The target is a DUF4926 domain-containing protein from Coriobacteriia.

Target sequence: MKPKLFSVVRLKDGIVGTVVDIWKGGEAYEFEPDDHSDLDDGAPLTYAISPKDIAEIIWSADRMAD

Starting minibinder sequence: SKKKEVKKLLKNLKEIVKKYLPDEPDLNDIVDGLVDDDDIDYPELLKKFNELALKVEERLKENEGDPKKRAILKKVMRIIAKLAWLVIEILAQ

In silico complex, binder last:
Amino acid sequence: MKPKLFSVVRLKDGIVGTVVDIWKGGEAYEFEPDDHSDLDDGAPLTYAISPKDIAEIIWSADRMAD
Amino acid sequence: SKKKEVKKLLKNLKEIVKKYLPDEPDLNDIVDGLVDDDDIDYPELLKKFNELALKVEERLKENEGDPKKRAILKKVMRIIAKLAWLVIEILAQ
Repeated sequence: MKPKLFSVVRLKDGIVGTVVDIWKGGEAYEFEPDDHSDLDDGAPLTYAISPKDIAEIIWSADRMAD
Repeated sequence: SKKKEVKKLLKNLKEIVKKYLPDEPDLNDIVDGLVDDDDIDYPELLKKFNELALKVEERLKENEGDPKKRAILKKVMRIIAKLAWLVIEILAQ
């Protein structure tokens, strides 16, 4: 599954967050997990994920392809 | 609360666009119209995030040679995405 840059996605392990970078034409993504508003324990970390780790695209800006 | 976080992030979004992107009238018009007070229309807000995000994506494509402006535009996109998820969570309650 290949989300657009800055899409909100749910991973197969249930974590929700934002794609903040795309590497090697979509072979990997930099992922920023959502901050938990009620239980904020620290600074947000980003980490690499693969397209196979993504279960669902929750939100993307709608854009017509040209 | 999620609603408090929405208000906080909306104010932050407005401030960043006004301060660092003053020469982007499309973006400023949209953020000026965002209600960040007492009576937020959350479905309408999500529509506005989609509109704003599309325009920021266009500006990112147009500014491939300007890393300072790209960093600002990317920060705006991260804030929009965080807001969109919060609104989706609120609407799901």

All structures and effects on binding described here are computed predictions, and none comes from a laboratory measurement.

## Mutant 1: E57R and R78H

The binder mutations E57R and R78H together rank far lower than the starting design, our first reference. In that design, E57 on helix 3 forms a salt bridge with the target's K4, while R78 on helix 4 lies against target residues F6 and V20 and pairs with E32.

The mutant has no reliable predicted placement on the target, so its contacts cannot be read. Both salt bridges are plausibly at risk: arginine at 57 would face another positive charge, and histidine at 78 is shorter and mostly neutral.

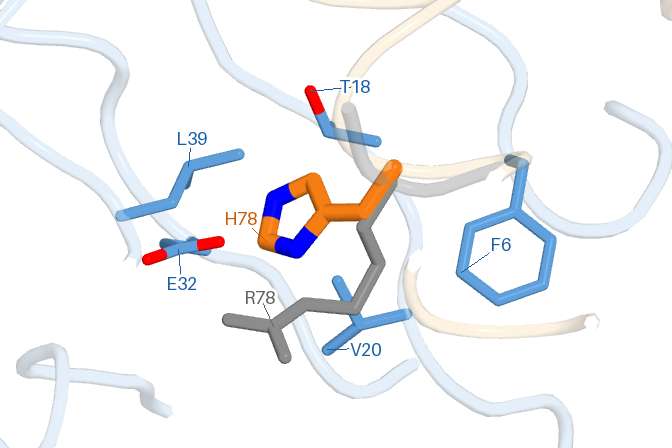
R78H near target residues F6, V20 and E32, with the old side chain in gray, the new one in orange and the target's residues in blue. Throughout, dashed lines are the polar contacts of just the one model drawn; a bond that most other predictions lack is treated as absent in the text.

## Mutant 2: K74R

K74R, on helix 4 of the binder, ranks higher and becomes the reference. The lysine rests against the target's F6, and arginine keeps that contact while adding a hydrogen bond to the backbone of V20. Its broad guanidinium group offers more hydrogen bond donors, which probably explains the gain. The design improves even though the binder's W85 loses a hydrogen bond to the target's D34.

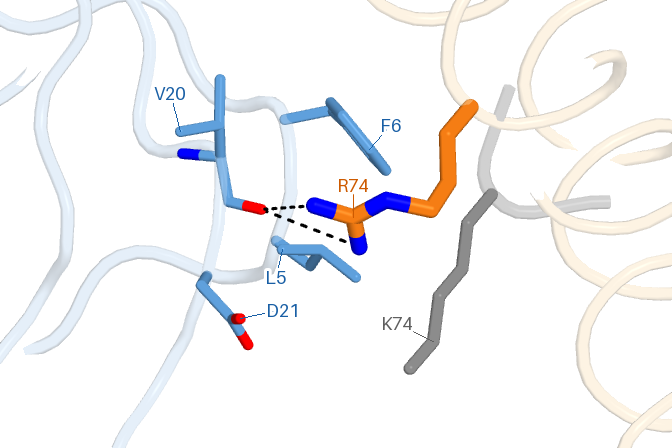
K74R beside target residues L5, F6, V20 and D21.

## Mutant 3: I79E and A81F

Pairing I79E with A81F on helix 4 is strongly disfavored by the calculation, and no dependable complex emerges. In the reference, I79 only grazes the target's L39, and A81 sits against T18 on a target strand. Phenylalanine may be too large for the space alanine fills, and glutamate brings a negative charge toward an acidic loop. Either could be responsible.

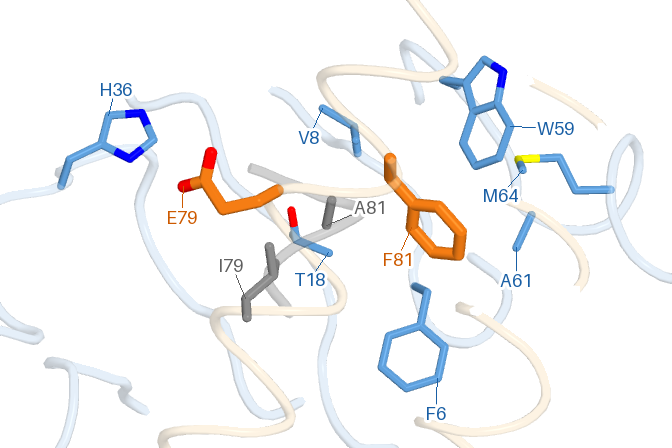
A81F and I79E, with target residues including F6, V8 and T18.

## Mutant 4: L46M, R74W, R78N and I80A

With L46M, R74W, R78N and I80A, the binder ranks far lower and its position on the target becomes uncertain. The reference uses R74 to reach the target's V20 backbone, R78 to pair with E32 and I80 to cover W59, which L46 on helix 3 only brushes. Replacing both arginines and shrinking I80 probably removes polar and hydrophobic support at once, leaving L46M impossible to judge.

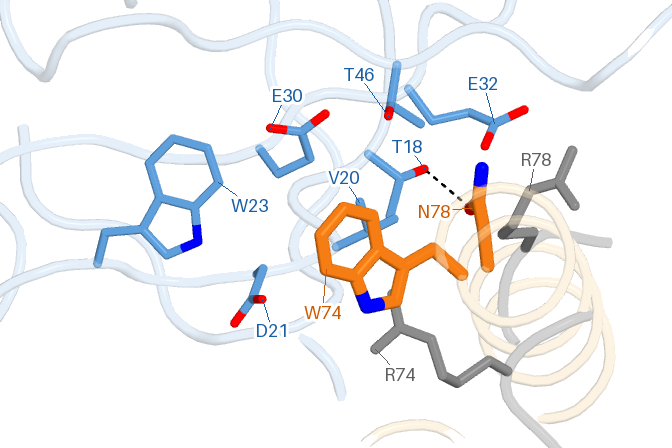
R78N and R74W, with target residues including V20, D21 and E32.

## Mutant 5: L46I, R74Q, A81G and A84V

The combination of L46I, R74Q, A81G and A84V ranks lower. Glutamine at 74 still touches the target's F6 but lacks the hydrogen bond to V20. Glycine at 81 has no methyl group to set against T18, and it also tends to destabilize helices. Positions 46 and 84 meet the target's W59 much as before.

Elsewhere, the binder's R78, W85 and I88 lose contact with F6, V8 and I58 respectively, suggesting that helix 4 sits less snugly.

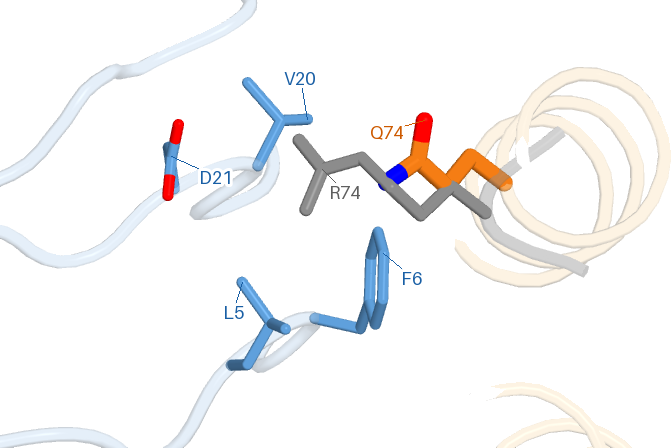
R74Q next to target residues L5, F6, V20 and D21.

## Mutant 6: N50D and R78W

N50D with R78W ranks far lower, and the prediction cannot settle on a bound arrangement. N50, on helix 3, makes only light contact with the target's W59, S60 and A61, and aspartate would add negative charge close to D62. Tryptophan at 78 could in principle cover F6, V20 and P44 as arginine does, but it cannot form the salt bridge with E32.

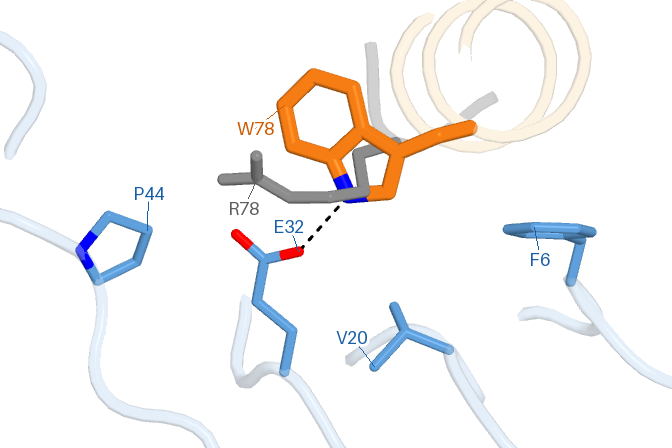
R78W among target residues F6, V20, E32 and P44.

## Mutant 7: R74K, R78S, I79L and A81S

The calculation strongly disfavors R74K, R78S, I79L and A81S as a set. Lysine at 74 gives up the bond to the target's V20 backbone, and leucine at 79 has no consistent contact. Both serines find hydrogen bonds, S78 with the target's E32 and S81 with the backbone of F6, but S78 loses arginine's salt bridge and its contacts with F6, V20 and P44.

The binder's K8, I80 and I88 also part from D38, W59 and I58. New hydrogen bonds apparently cannot make up for so much lost contact.

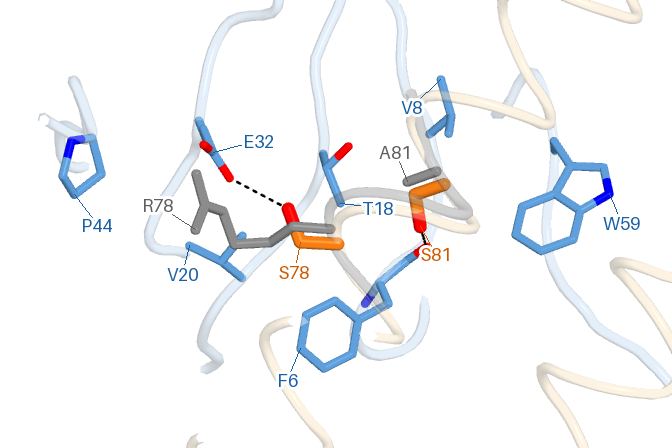
R78S and A81S, with target residues including F6, T18 and E32.

## Mutant 8: M77F and R78M

M77F plus R78M ranks far below the reference, with no trustworthy model of the complex. Both original residues lie against the target's F6. Methionine at 78 retains a long, flexible chain but has no charge to offer E32, and a rigid ring at 77 may crowd F6. Every replacement of R78 so far accompanies a large drop, though always alongside other mutations.

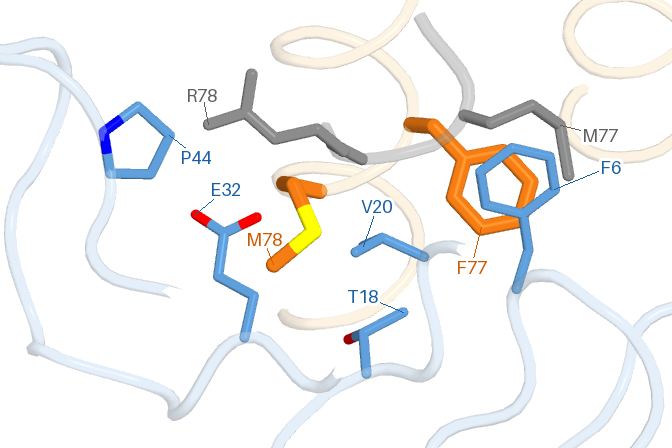
R78M and M77F, with target residues including F6, V20 and E32.

## Mutant 9: L54Y and I88E

Combining L54Y and I88E is heavily disfavored, and the binding geometry is left unresolved. L54 on helix 3 normally touches the target's A61, while I88 on helix 4 covers I58 and W59. Glutamate would put a charge against that hydrophobic pair, a likely penalty, although the bulkier tyrosine may contribute too.

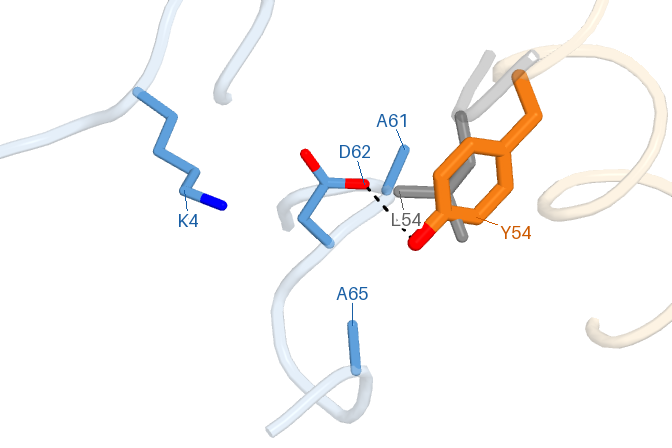
L54Y near target residues K4, A61, D62 and A65.

## Mutant 10: N12K and A81Y

A binder carrying N12K and A81Y ranks far lower and cannot be placed with confidence. N12, on helix 1, hydrogen bonds to the target's D40 in the reference, and lysine seems a reasonable partner for that acid. The likelier problem is tyrosine at 81: as in mutant 3, a large ring replaces the small side chain facing T18.

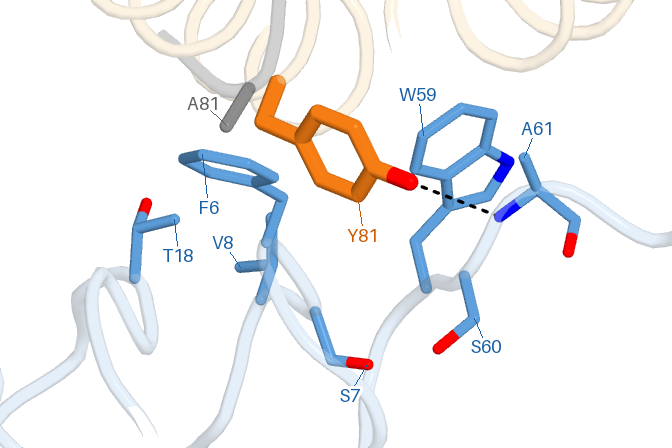
A81Y, with target residues including F6, V8, T18 and W59.

## Mutant 11: E5M and K82R

E5M together with K82R ranks higher, and both mutations enter the reference. On helix 4, K82 pairs with the target's E32 and touches L39. Arginine keeps these interactions, adds salt bridges to D34 and D35, and hydrogen bonds to S37. On helix 1, position 5 trades glutamate's contact with H36 for methionine's with S37 and D38.

Both changes make the binder less negative beside an acidic loop, so either could help. The gain comes despite the binder's R78 leaving F6 and V20.

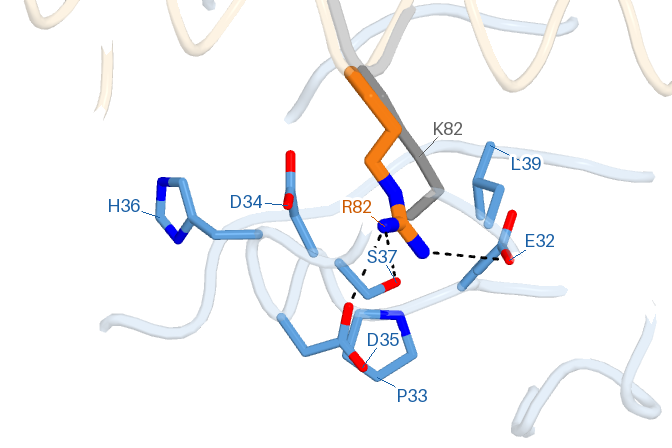
K82R with target residues including E32, D34, D35 and S37.

## Mutant 12: E51Q

E51Q ranks about level with the reference and is not kept. Neither glutamate nor glutamine at this helix 3 position makes a lasting contact with the target, which fits the lack of effect. The neighboring binder residue N50 exchanges its contact with the target's A61 for a hydrogen bond to W59.

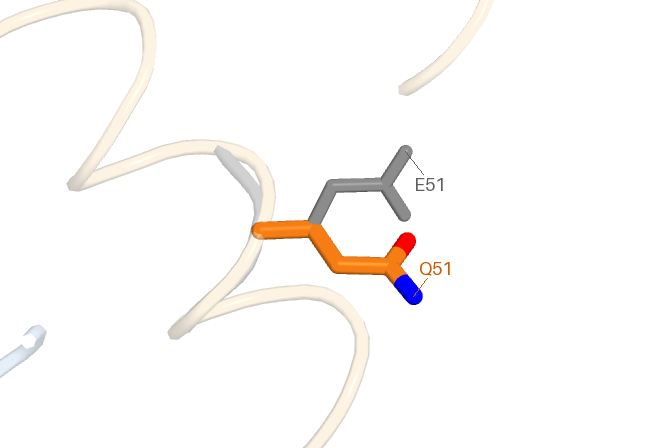
E51Q, with no target residue close enough to be drawn.

## Mutant 13: L54N, E57D, R74Y and R82Q

Introducing L54N, E57D, R74Y and R82Q lowers the ranking. Asparagine at 54 shifts from the target's A61 to R63, and the shorter aspartate at 57 no longer pairs with K4. Tyrosine at 74 keeps F6 but loses the V20 hydrogen bond. Neutral glutamine at 82 still touches D34 but forfeits the salt bridges to E32, D34 and D35. These polar losses plausibly add up, though their separate costs are unknown.

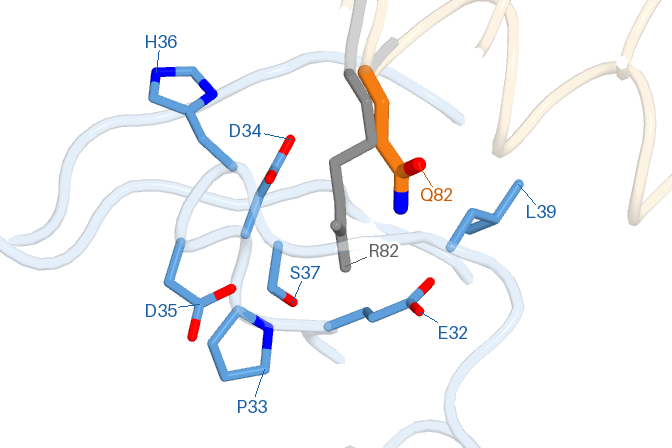
R82Q with target residues including E32, D34, D35 and L39.

## Mutant 14: N12K, L46M, K47R and E51Q

The set N12K, L46M, K47R and E51Q is favored by the calculation and becomes the reference. Lysine at 12 preserves the hydrogen bond that asparagine now makes to the target's D38 backbone and adds a salt bridge with D40. Methionine at 46 settles against W59, which leucine only skims.

Positions 47 and 51 have no regular target contact before or after, so N12K and L46M are the likelier contributors. Both also appear in much lower-ranked mutants, 10 and 4, where their companions were probably the trouble.

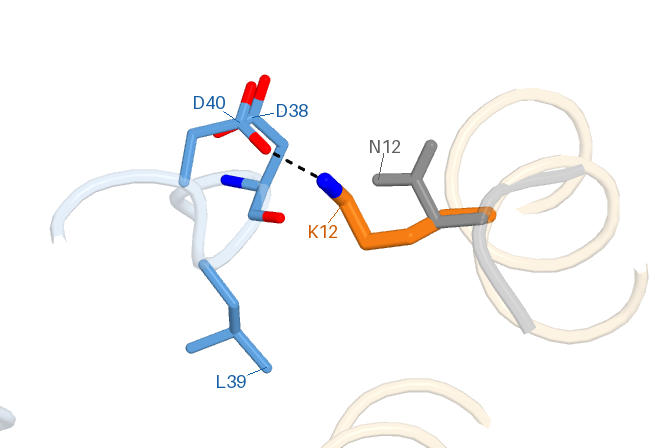
N12K beside target residues D38, L39 and D40.

## Mutant 15: K8N

K8N leaves the ranking essentially unchanged, so the reference keeps its lysine. This helix 1 residue forms a salt bridge with the target's D38, which asparagine hardly reaches. Meanwhile, the binder's K12 gains a hydrogen bond to the L39 backbone, and M5 moves from S37 and D38 to H36. The rearrangement may compensate, or this salt bridge may simply matter little.

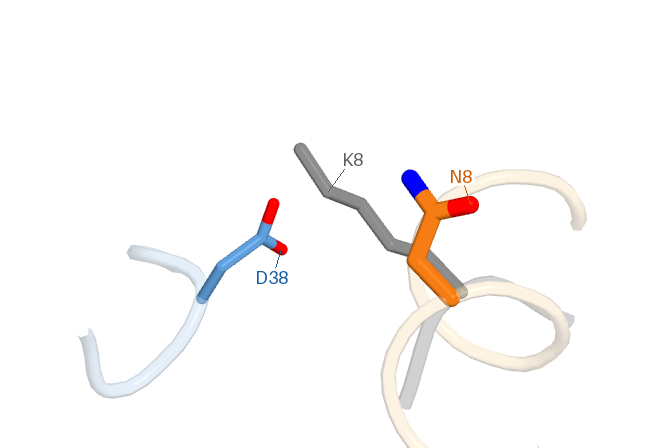
K8N beside target residue D38.

## Mutant 16: L54F, L60I, A84S and E89D

Together, L54F, L60I, A84S and E89D rank far lower. Leucine at 54 lies along the target's A61, D62 and R63, whereas phenylalanine just grazes A61. The other positions change little: I60 stays marginal to F6, S84 still touches W59, and D89 loses only a faint contact with H36.

The binder's M46 also leaves W59, and N50 swaps its contacts with A61 and the D62 backbone for a hydrogen bond to W59. Helix 3 seems to fit less well, though the contacts do not fully explain so large a drop.

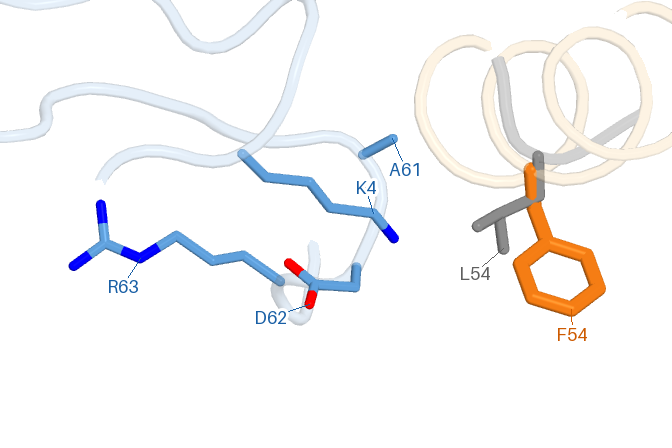
L54F near target residues K4, A61, D62 and R63.

## Mutant 17: L54Y

On its own, L54Y is disfavored by the calculation. Tyrosine holds none of leucine's contacts with the target's A61, D62 and R63. The binder's E57 loses its salt bridge to K4, and N50 again turns from A61 and D62 toward W59, while A53 picks up A61. An aromatic ring at 54 appears to disturb the seating of helix 3, consistent with mutants 9 and 16.

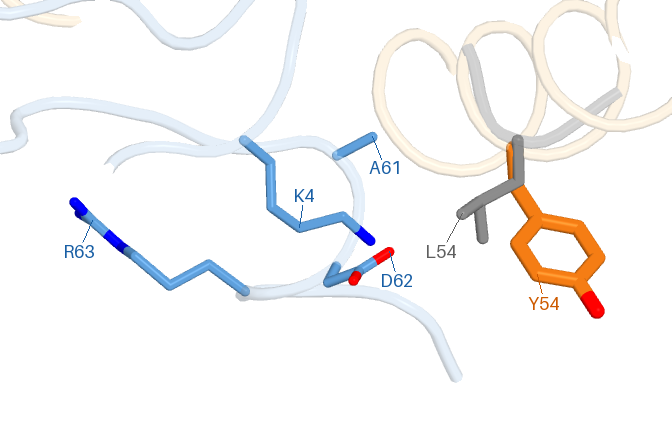
L54Y near target residues K4, A61, D62 and R63.

## The final design

The best design is mutant 14, which ranks far higher than the start and has a confidently predicted interface. It carries E5M, N12K, L46M, K47R, E51Q, K74R and K82R.

Final sequence: SKKKMVKKLLKKLKEIVKKYLPDEPDLNDIVDGLVDDDDIDYPELMRKFNQLALKVEERLKENEGDPKKRAILRKVMRIIARLAWLVIEILAQ

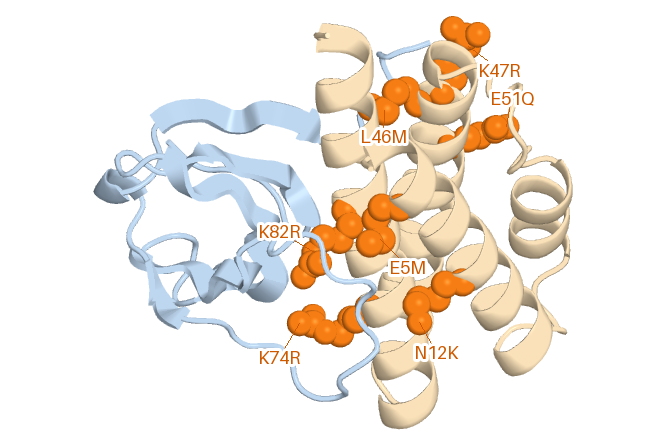
The final complex, with the target in pale blue, the binder in pale orange and side chains that differ from the start as orange spheres.

## What this target wants

The predictions favor positive side chains facing the target's acidic stretch from E32 to D40: arginine at binder positions 78 and 82, and lysine at 12. The lysine at 8 appears dispensable. Arginine is also preferred at 74, where it meets F6 and the V20 backbone, and this is the only gain traced to a single mutation.

Hydrophobic contacts carry much of the remaining interface. The binder's M46, I80, A84 and I88 surround the target's W59, M77 rests on F6, and the untested W85 spans V8, V16 and I58. Alanine suits position 81 opposite T18, leucine suits 54 along the A61 to R63 loop, and glutamate at 57 complements K4.

The clearest substitution to avoid is an aromatic ring at 54. On the less direct evidence of combined mutations, the predictions also disfavor large rings at 81, a negative charge at 88, and giving up the arginines at 78 and 82.